A minibinder against the cyanophage Pam3 baseplate plug protein gp18

The surface in question lay on a gp18 domain-containing baseplate plug protein of cyanophage Pam3, and took in several strands, an adjoining loop and a short stretch of helix. All structures and changes in binding here came from prediction, and none was measured at the bench.

Target: MGISTIPLRAIASQSVNVILAGQPCTIDLRQRGGRQYLSLSLNGTPICQGVLLVNRSAIVRAAYTGFIGDIAVIDTQGDDAPEYTGWGTRWFLAFNDAV

Starting binder: MKLVILFMVEDKNGELILIFIEKDENGKFRARYAKRKNGEDSEPKEISLDEAKKLLDKADLKEEYEEVLQ

Predicted structure:
Amino acid sequence: MGISTIPLRAIASQSVNVILAGQPCTIDLRQRGGRQYLSLSLNGTPICQGVLLVNRSAIVRAAYTGFIGDIAVIDTQGDDAPEYTGWGTRWFLAFNDAV
Amino acid sequence: MKLVILFMVEDKNGELILIFIEKDENGKFRARYAKRKNGEDSEPKEISLDEAKKLLDKADLKEEYEEVLQ
Repeated sequence: MGISTIPLRAIASQSVNVILAGQPCTIDLRQRGGRQYLSLSLNGTPICQGVLLVNRSAIVRAAYTGFIGDIAVIDTQGDDAPEYTGWGTRWFLAFNDAV
Repeated sequence: MKLVILFMVEDKNGELILIFIEKDENGKFRARYAKRKNGEDSEPKEISLDEAKKLLDKADLKEEYEEVLQ
């Protein structure tokens, strides 16, 4: 069992390359209409796009996608959707390989 | 059916919806739709591709689904 955080910068738009459970991934975060949206690619192949980030909702489900594990937002100070200025302080993007 | 991509967006009432873009054995695209409430998803139901596009247009995801549906 392992839960880890994906390192993010507190900026409106970013692309992060990480290896999650042996899976080479690109996570793109974009700001639209005051909200943060996530897209995930595995080995350069899109898995999900336009995922509106809300607190604690599992983003990827293996039954839908074949992706090993899942990603979720954790708000450490409340129950609100993430704001980009709070990445790495209030809101964290977590990966759980046991799902 | 094979899943091509999953979109997850907010509907007009603030609830999360999932839009599955899939390809059948004949290579034709279809869309399915589900709602997520309290971390639980309803059974996905087929919707027209046009209705899926309307939902994605409202979420500003036109470029994204156009790339998928090429």

The 70-residue starting binder could not be placed reliably on the target. Each mutant was built on, and compared with, the best design so far, the incumbent. Changes always refer to binder residues.

1. After D41N, in a loop, the binder was predicted to hold the target more loosely. Neither version docked convincingly, so the cost of removing this charge could not be traced to a contact.

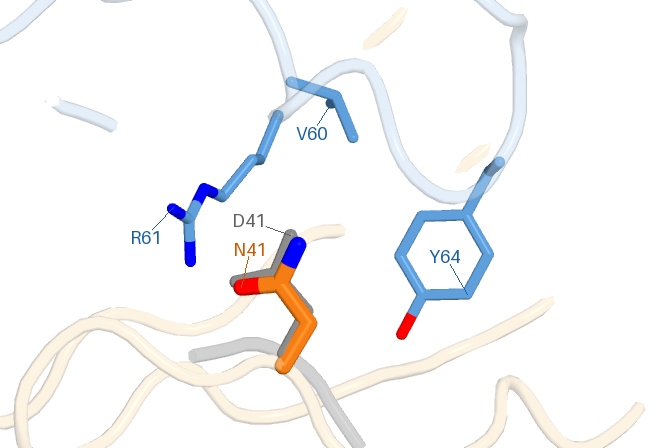
D41N near target V60, R61 and Y64, with the old binder laid onto the new pose and, as in every close-up, the old side chain gray, the new orange and target residues blue. The close-ups each come from a single predicted structure, whose polar contacts are dashed; only those that persist from model to model count as bonds in the text.

2. M8N, in the first strand, was likely detrimental to binding. A short amide replaced a flexible hydrophobic side chain, but the placement stayed uncertain and offered no explanation.

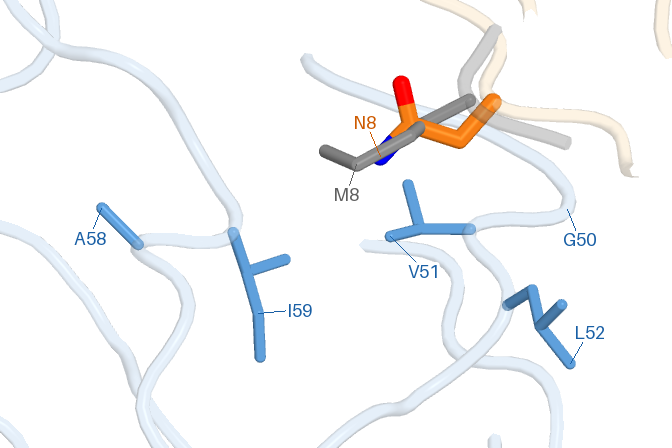
M8N with target G50, V51, L52, A58 and I59.

3. The L6F, G39Y, E64R mutant was expected to lose affinity. Its changes fell in the first strand, a loop and the second helix, and with docking still unresolved none could be singled out.

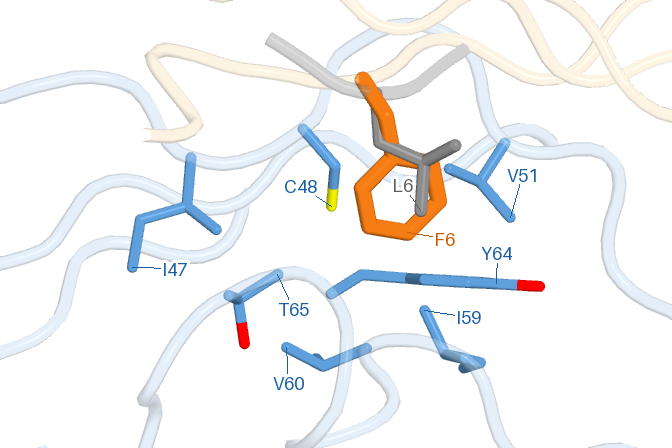
L6F with target I47, C48, V51, Y64 and T65.

4. All told, M8Q bound more strongly in the model, and became the incumbent. A well-defined complex appeared. Binder Q8 paired its backbone with target G50 and L52, lay against V51, and hydrogen-bonded to R61 and the L52 backbone. Since asparagine had not helped, I inferred that the site needed an amide with glutamine's extra reach.

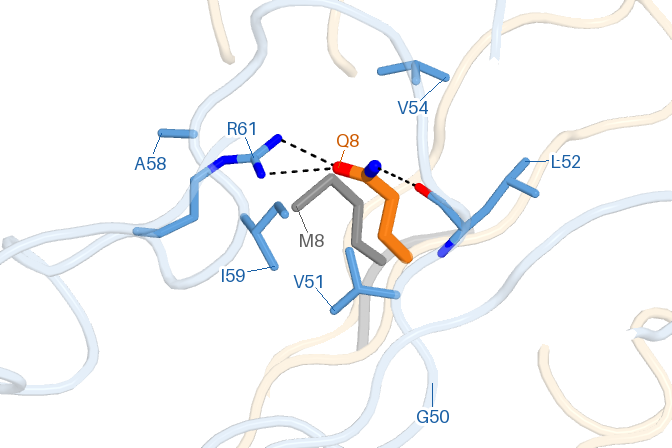
M8Q with target G50, V51, L52 and R61.

5. With V4F, L16A and D41E, the predicted hold was far looser. Binder V4 had rested on target Y64 and T65, binder L16 had covered V54, and binder D41 had formed a salt bridge with R61. The complex lost its definition, whether through crowding, lost hydrophobic cover or a displaced carboxylate.

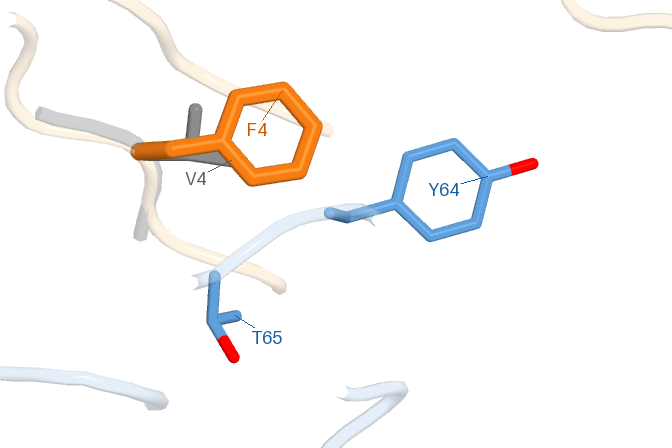
V4F with target Y64 and T65.

6. M1G, I5V and L18I together were likely beneficial, and all were carried forward. Position 1 made no lasting contact, V5 kept the fit against target P46, C48 and Q49, and I18 still met target R61. Binder L6 shifted from target V51 to C48, while binder Q8 lost its backbone bond to G50. These small rearrangements did not explain the gain.

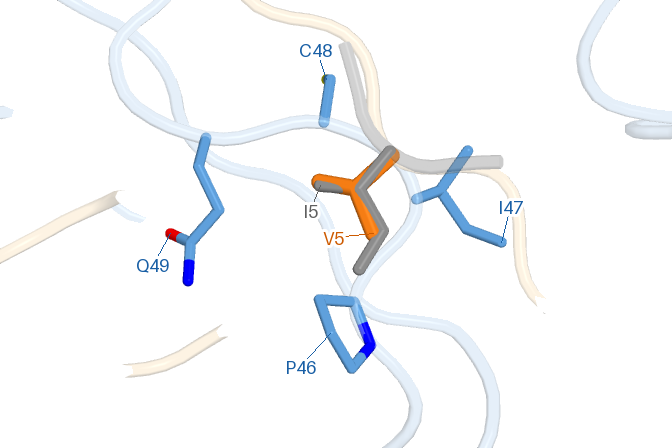
I5V with target P46, I47, C48 and Q49.

7. The L6F, F7M, E64Q mutant was expected to lose much affinity, and no longer docked reliably. Binder L6 had paired backbones with target I47 and Q49, binder F7 had leaned on Q49, and binder E64 had bridged to R30 and R32. Packing and charge were disturbed together, so the cause stayed open.

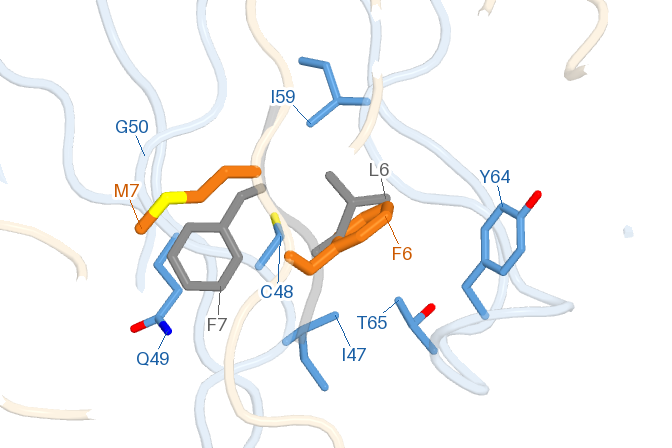
L6F and F7M with target I47, C48, Q49 and G50.

8. L61K, in the second helix, bound more weakly in the model. Leucine had only grazed target R32 and G50. Lysine lay against Y37 and G50 but brought a positive charge close to R32, and repulsion probably outweighed the added contact, including that of binder F20 with target R61.

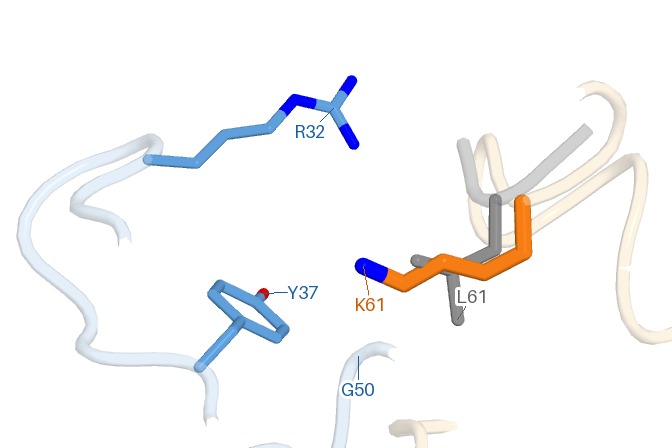
L61K with target R32, Y37 and G50.

9. After L6A, the predicted grip was far weaker, and the placement became uncertain. Alanine could in principle have kept the backbone bonds to target I47 and Q49, so the likelier loss was leucine's packing against C48 and R61.

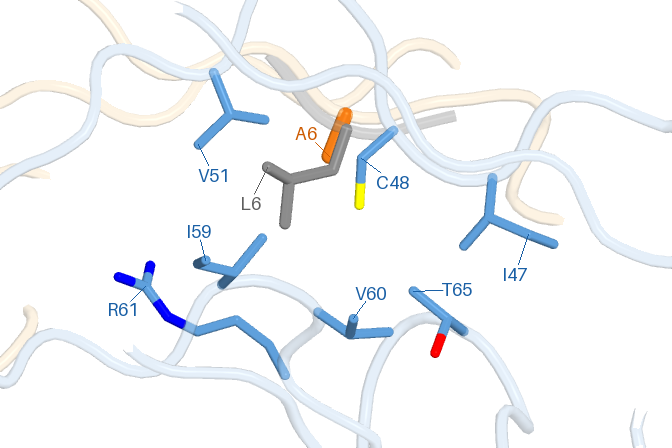
L6A with target I47, C48, V51 and R61.

10. E64K was likely detrimental. The salt bridges to target R30 and R32 disappeared, and lysine settled against Q49 instead. Binder F20 again reached target R61, but this arginine-rich patch apparently preferred an acid.

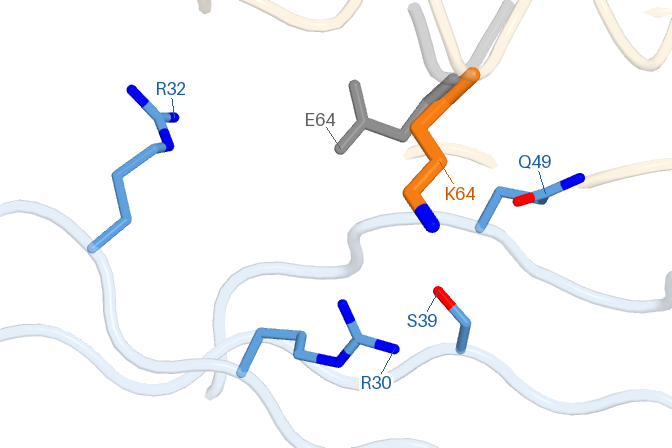
E64K with target R30, R32, S39 and Q49.

11. The F7Y, L16W, P44M mutant was expected to lose affinity. Y7 added a hydrogen bond to target Q49, W16 lay on target L52 rather than V54, and M44 kept the contact with target Y64. Binder R36 gained a bond to the target A58 backbone, but binder Q8 lost its bonds to L52 and R61. That loss plausibly mattered most, though no single change could be blamed.

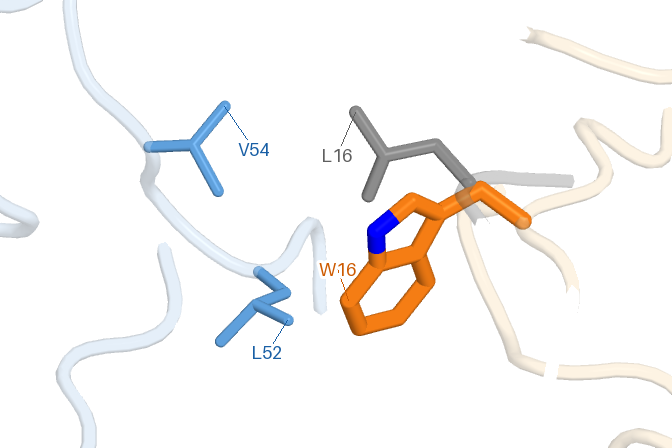
L16W with target L52 and V54.

12. Taken together, L6M, R32E and L61V gave far weaker computed binding. M6 kept the backbone pairing and added contact with target V51 and V60. Binder position 32 lost a glancing contact with target Y64, and V61 skimmed target R32 and G50 as leucine had. Nothing here accounted for so large a drop.

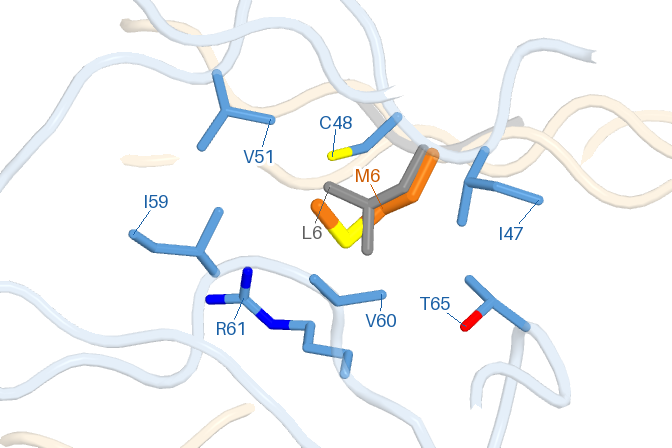
L6M with target I47, C48, V51, V60 and R61.

13. After L6P, the binder was predicted to hold on far more tightly, and this became the incumbent. Proline, lacking an amide hydrogen, gave up the backbone bond to target I47, but kept the one to Q49 and nestled against C48 and T65. Binder V4 eased off T65, binder Q8 regained its pairing with G50, and binder E64 and E67 hydrogen-bonded to Q49. Small size alone had not served with alanine, so the ring probably both filled the site and fixed a favorable backbone shape.

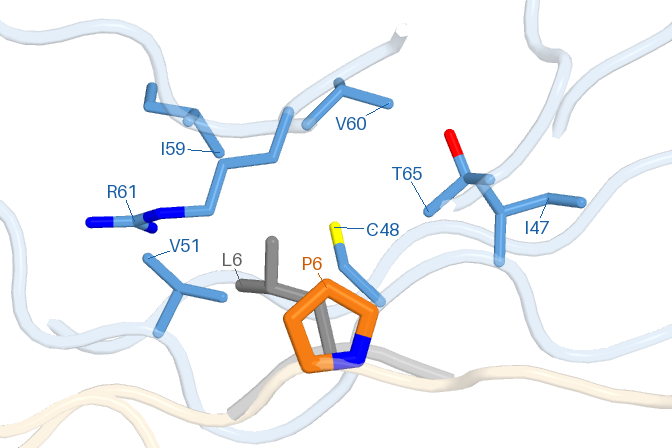
L6P with target I47, C48, R61 and T65.

14. F20L, in the second strand, was likely neutral, and was not kept. Leucine rested on target Y64 as phenylalanine had, and binder D41 picked up a hydrogen bond to that tyrosine. An aromatic ring seemed unnecessary.

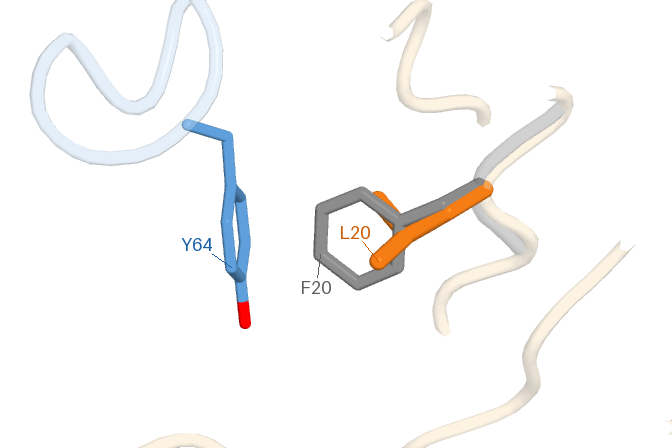
F20L with target Y64.

15. The V4P mutant was expected to keep the incumbent's affinity, and was set aside. Both residues merely brushed target I47, Y64 and T65, so proline presumably had little to improve here.

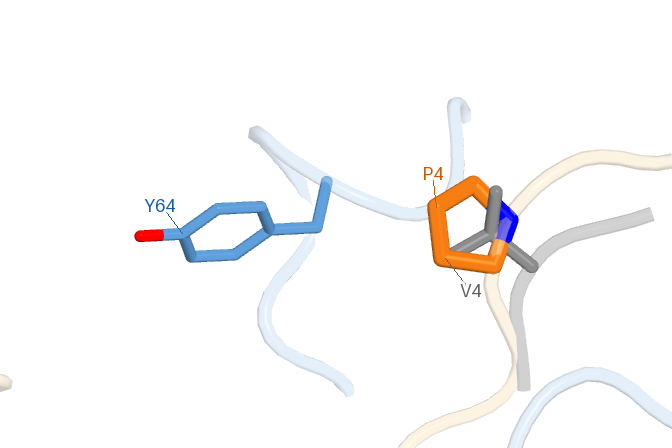
V4P with target Y64.

16. All told, the P6A, E10Q, R36Q mutant bound far more weakly in the model, with no dependable placement. It removed the proline ring, binder E10's salt bridge to target R35, and the arginine that had hydrogen-bonded to target S57 and the A58 backbone. Alanine at 6 was suspect from its earlier showing, but the other changes may have contributed.

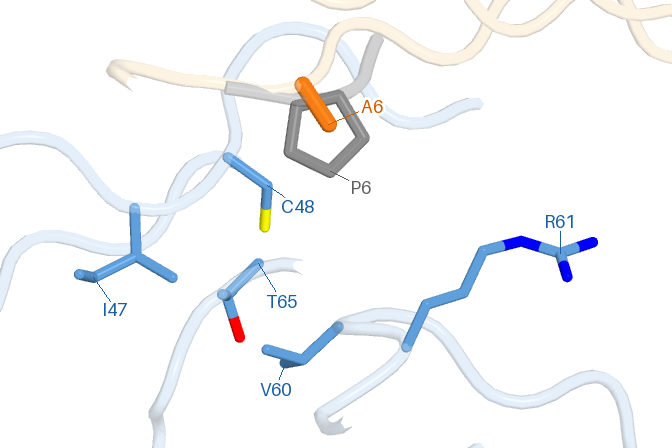
P6A with target I47, C48, V60, R61 and T65.

17. With L3Y, F20Q and A59V, the predicted hold was about as tight, and the incumbent stayed. Positions 3 and 59 remained marginal, near target P46 and R32 respectively, while Q20 drew back from target Y64. Binder R36 and G39 took up contacts with target R61 as binder Q8 and I18 lost theirs, perhaps an even trade.

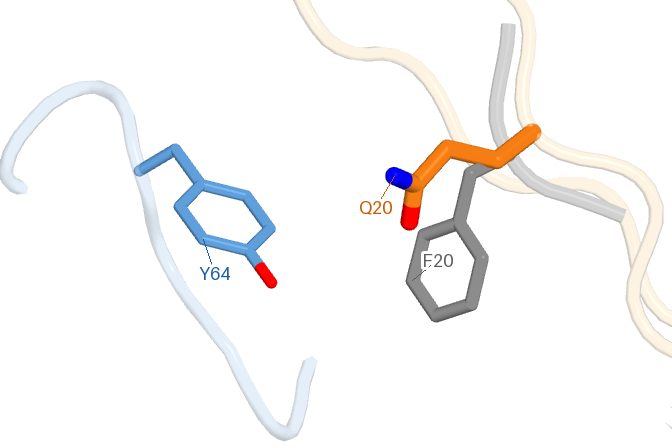
F20Q with target Y64.

18. V9T was likely neutral, and was not adopted. Valine had scarcely reached target L52, whereas threonine hydrogen-bonded to Y37, and binder E63 gained a salt bridge to R30. The new polar contacts may only have repaid the cost of displacing water.

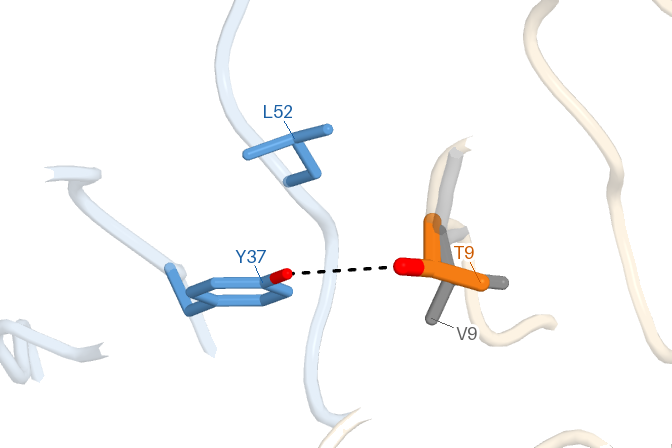
V9T with target Y37 and L52.

19. The L61D mutant was expected to lose much affinity, and its docking became unreliable. In this incumbent, leucine sat against target R32, Y37 and G50. An acid might have seemed a good partner for R32, but with lysine also unfavorable, the site appeared to want nonpolar packing more than either charge.

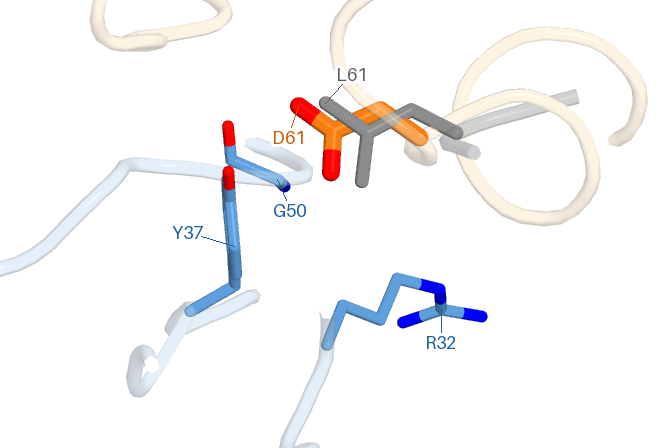
L61D with target R32, Y37 and G50, the mutant laid onto the earlier design's pose.

The best design was the incumbent from mutant 13, carrying M1G, I5V, L6P, M8Q and L18I. It had a confidently modelled interface and was predicted to bind far better than the start.

Final binder: GKLVVPFQVEDKNGELIIIFIEKDENGKFRARYAKRKNGEDSEPKEISLDEAKKLLDKADLKEEYEEVLQ

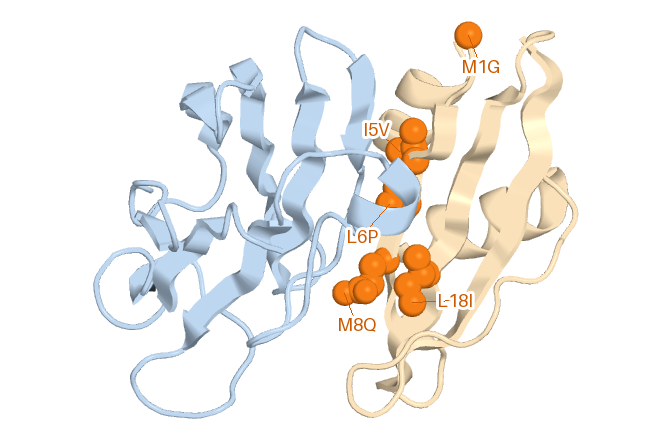
The whole final complex, with the target pale blue, the binder pale orange and side chains that differ from the start as orange spheres.

The predictions favored a binder whose first strand ran along target P46 to L52 and paired with its backbone. Two binder positions stood out: proline at 6, against target C48 and T65, and glutamine at 8, reaching the L52 backbone and R61. Around them, binder V5, F7, L16 and I18 supplied nonpolar cover, though none was tested alone.

The target's arginines were met by acids: binder D60, E63 and E64 at R32, E10 at R35, and D41 at R61. Among these, the best support was for E64. Binder position 61 was the exception near R32, favoring leucine against target Y37 and G50. Positions 4, 9 and 20 tolerated some substitutions without predicted gain. The models argued against alanine at 6, asparagine or methionine at 8, lysine at 64, and a charge of either sign at 61.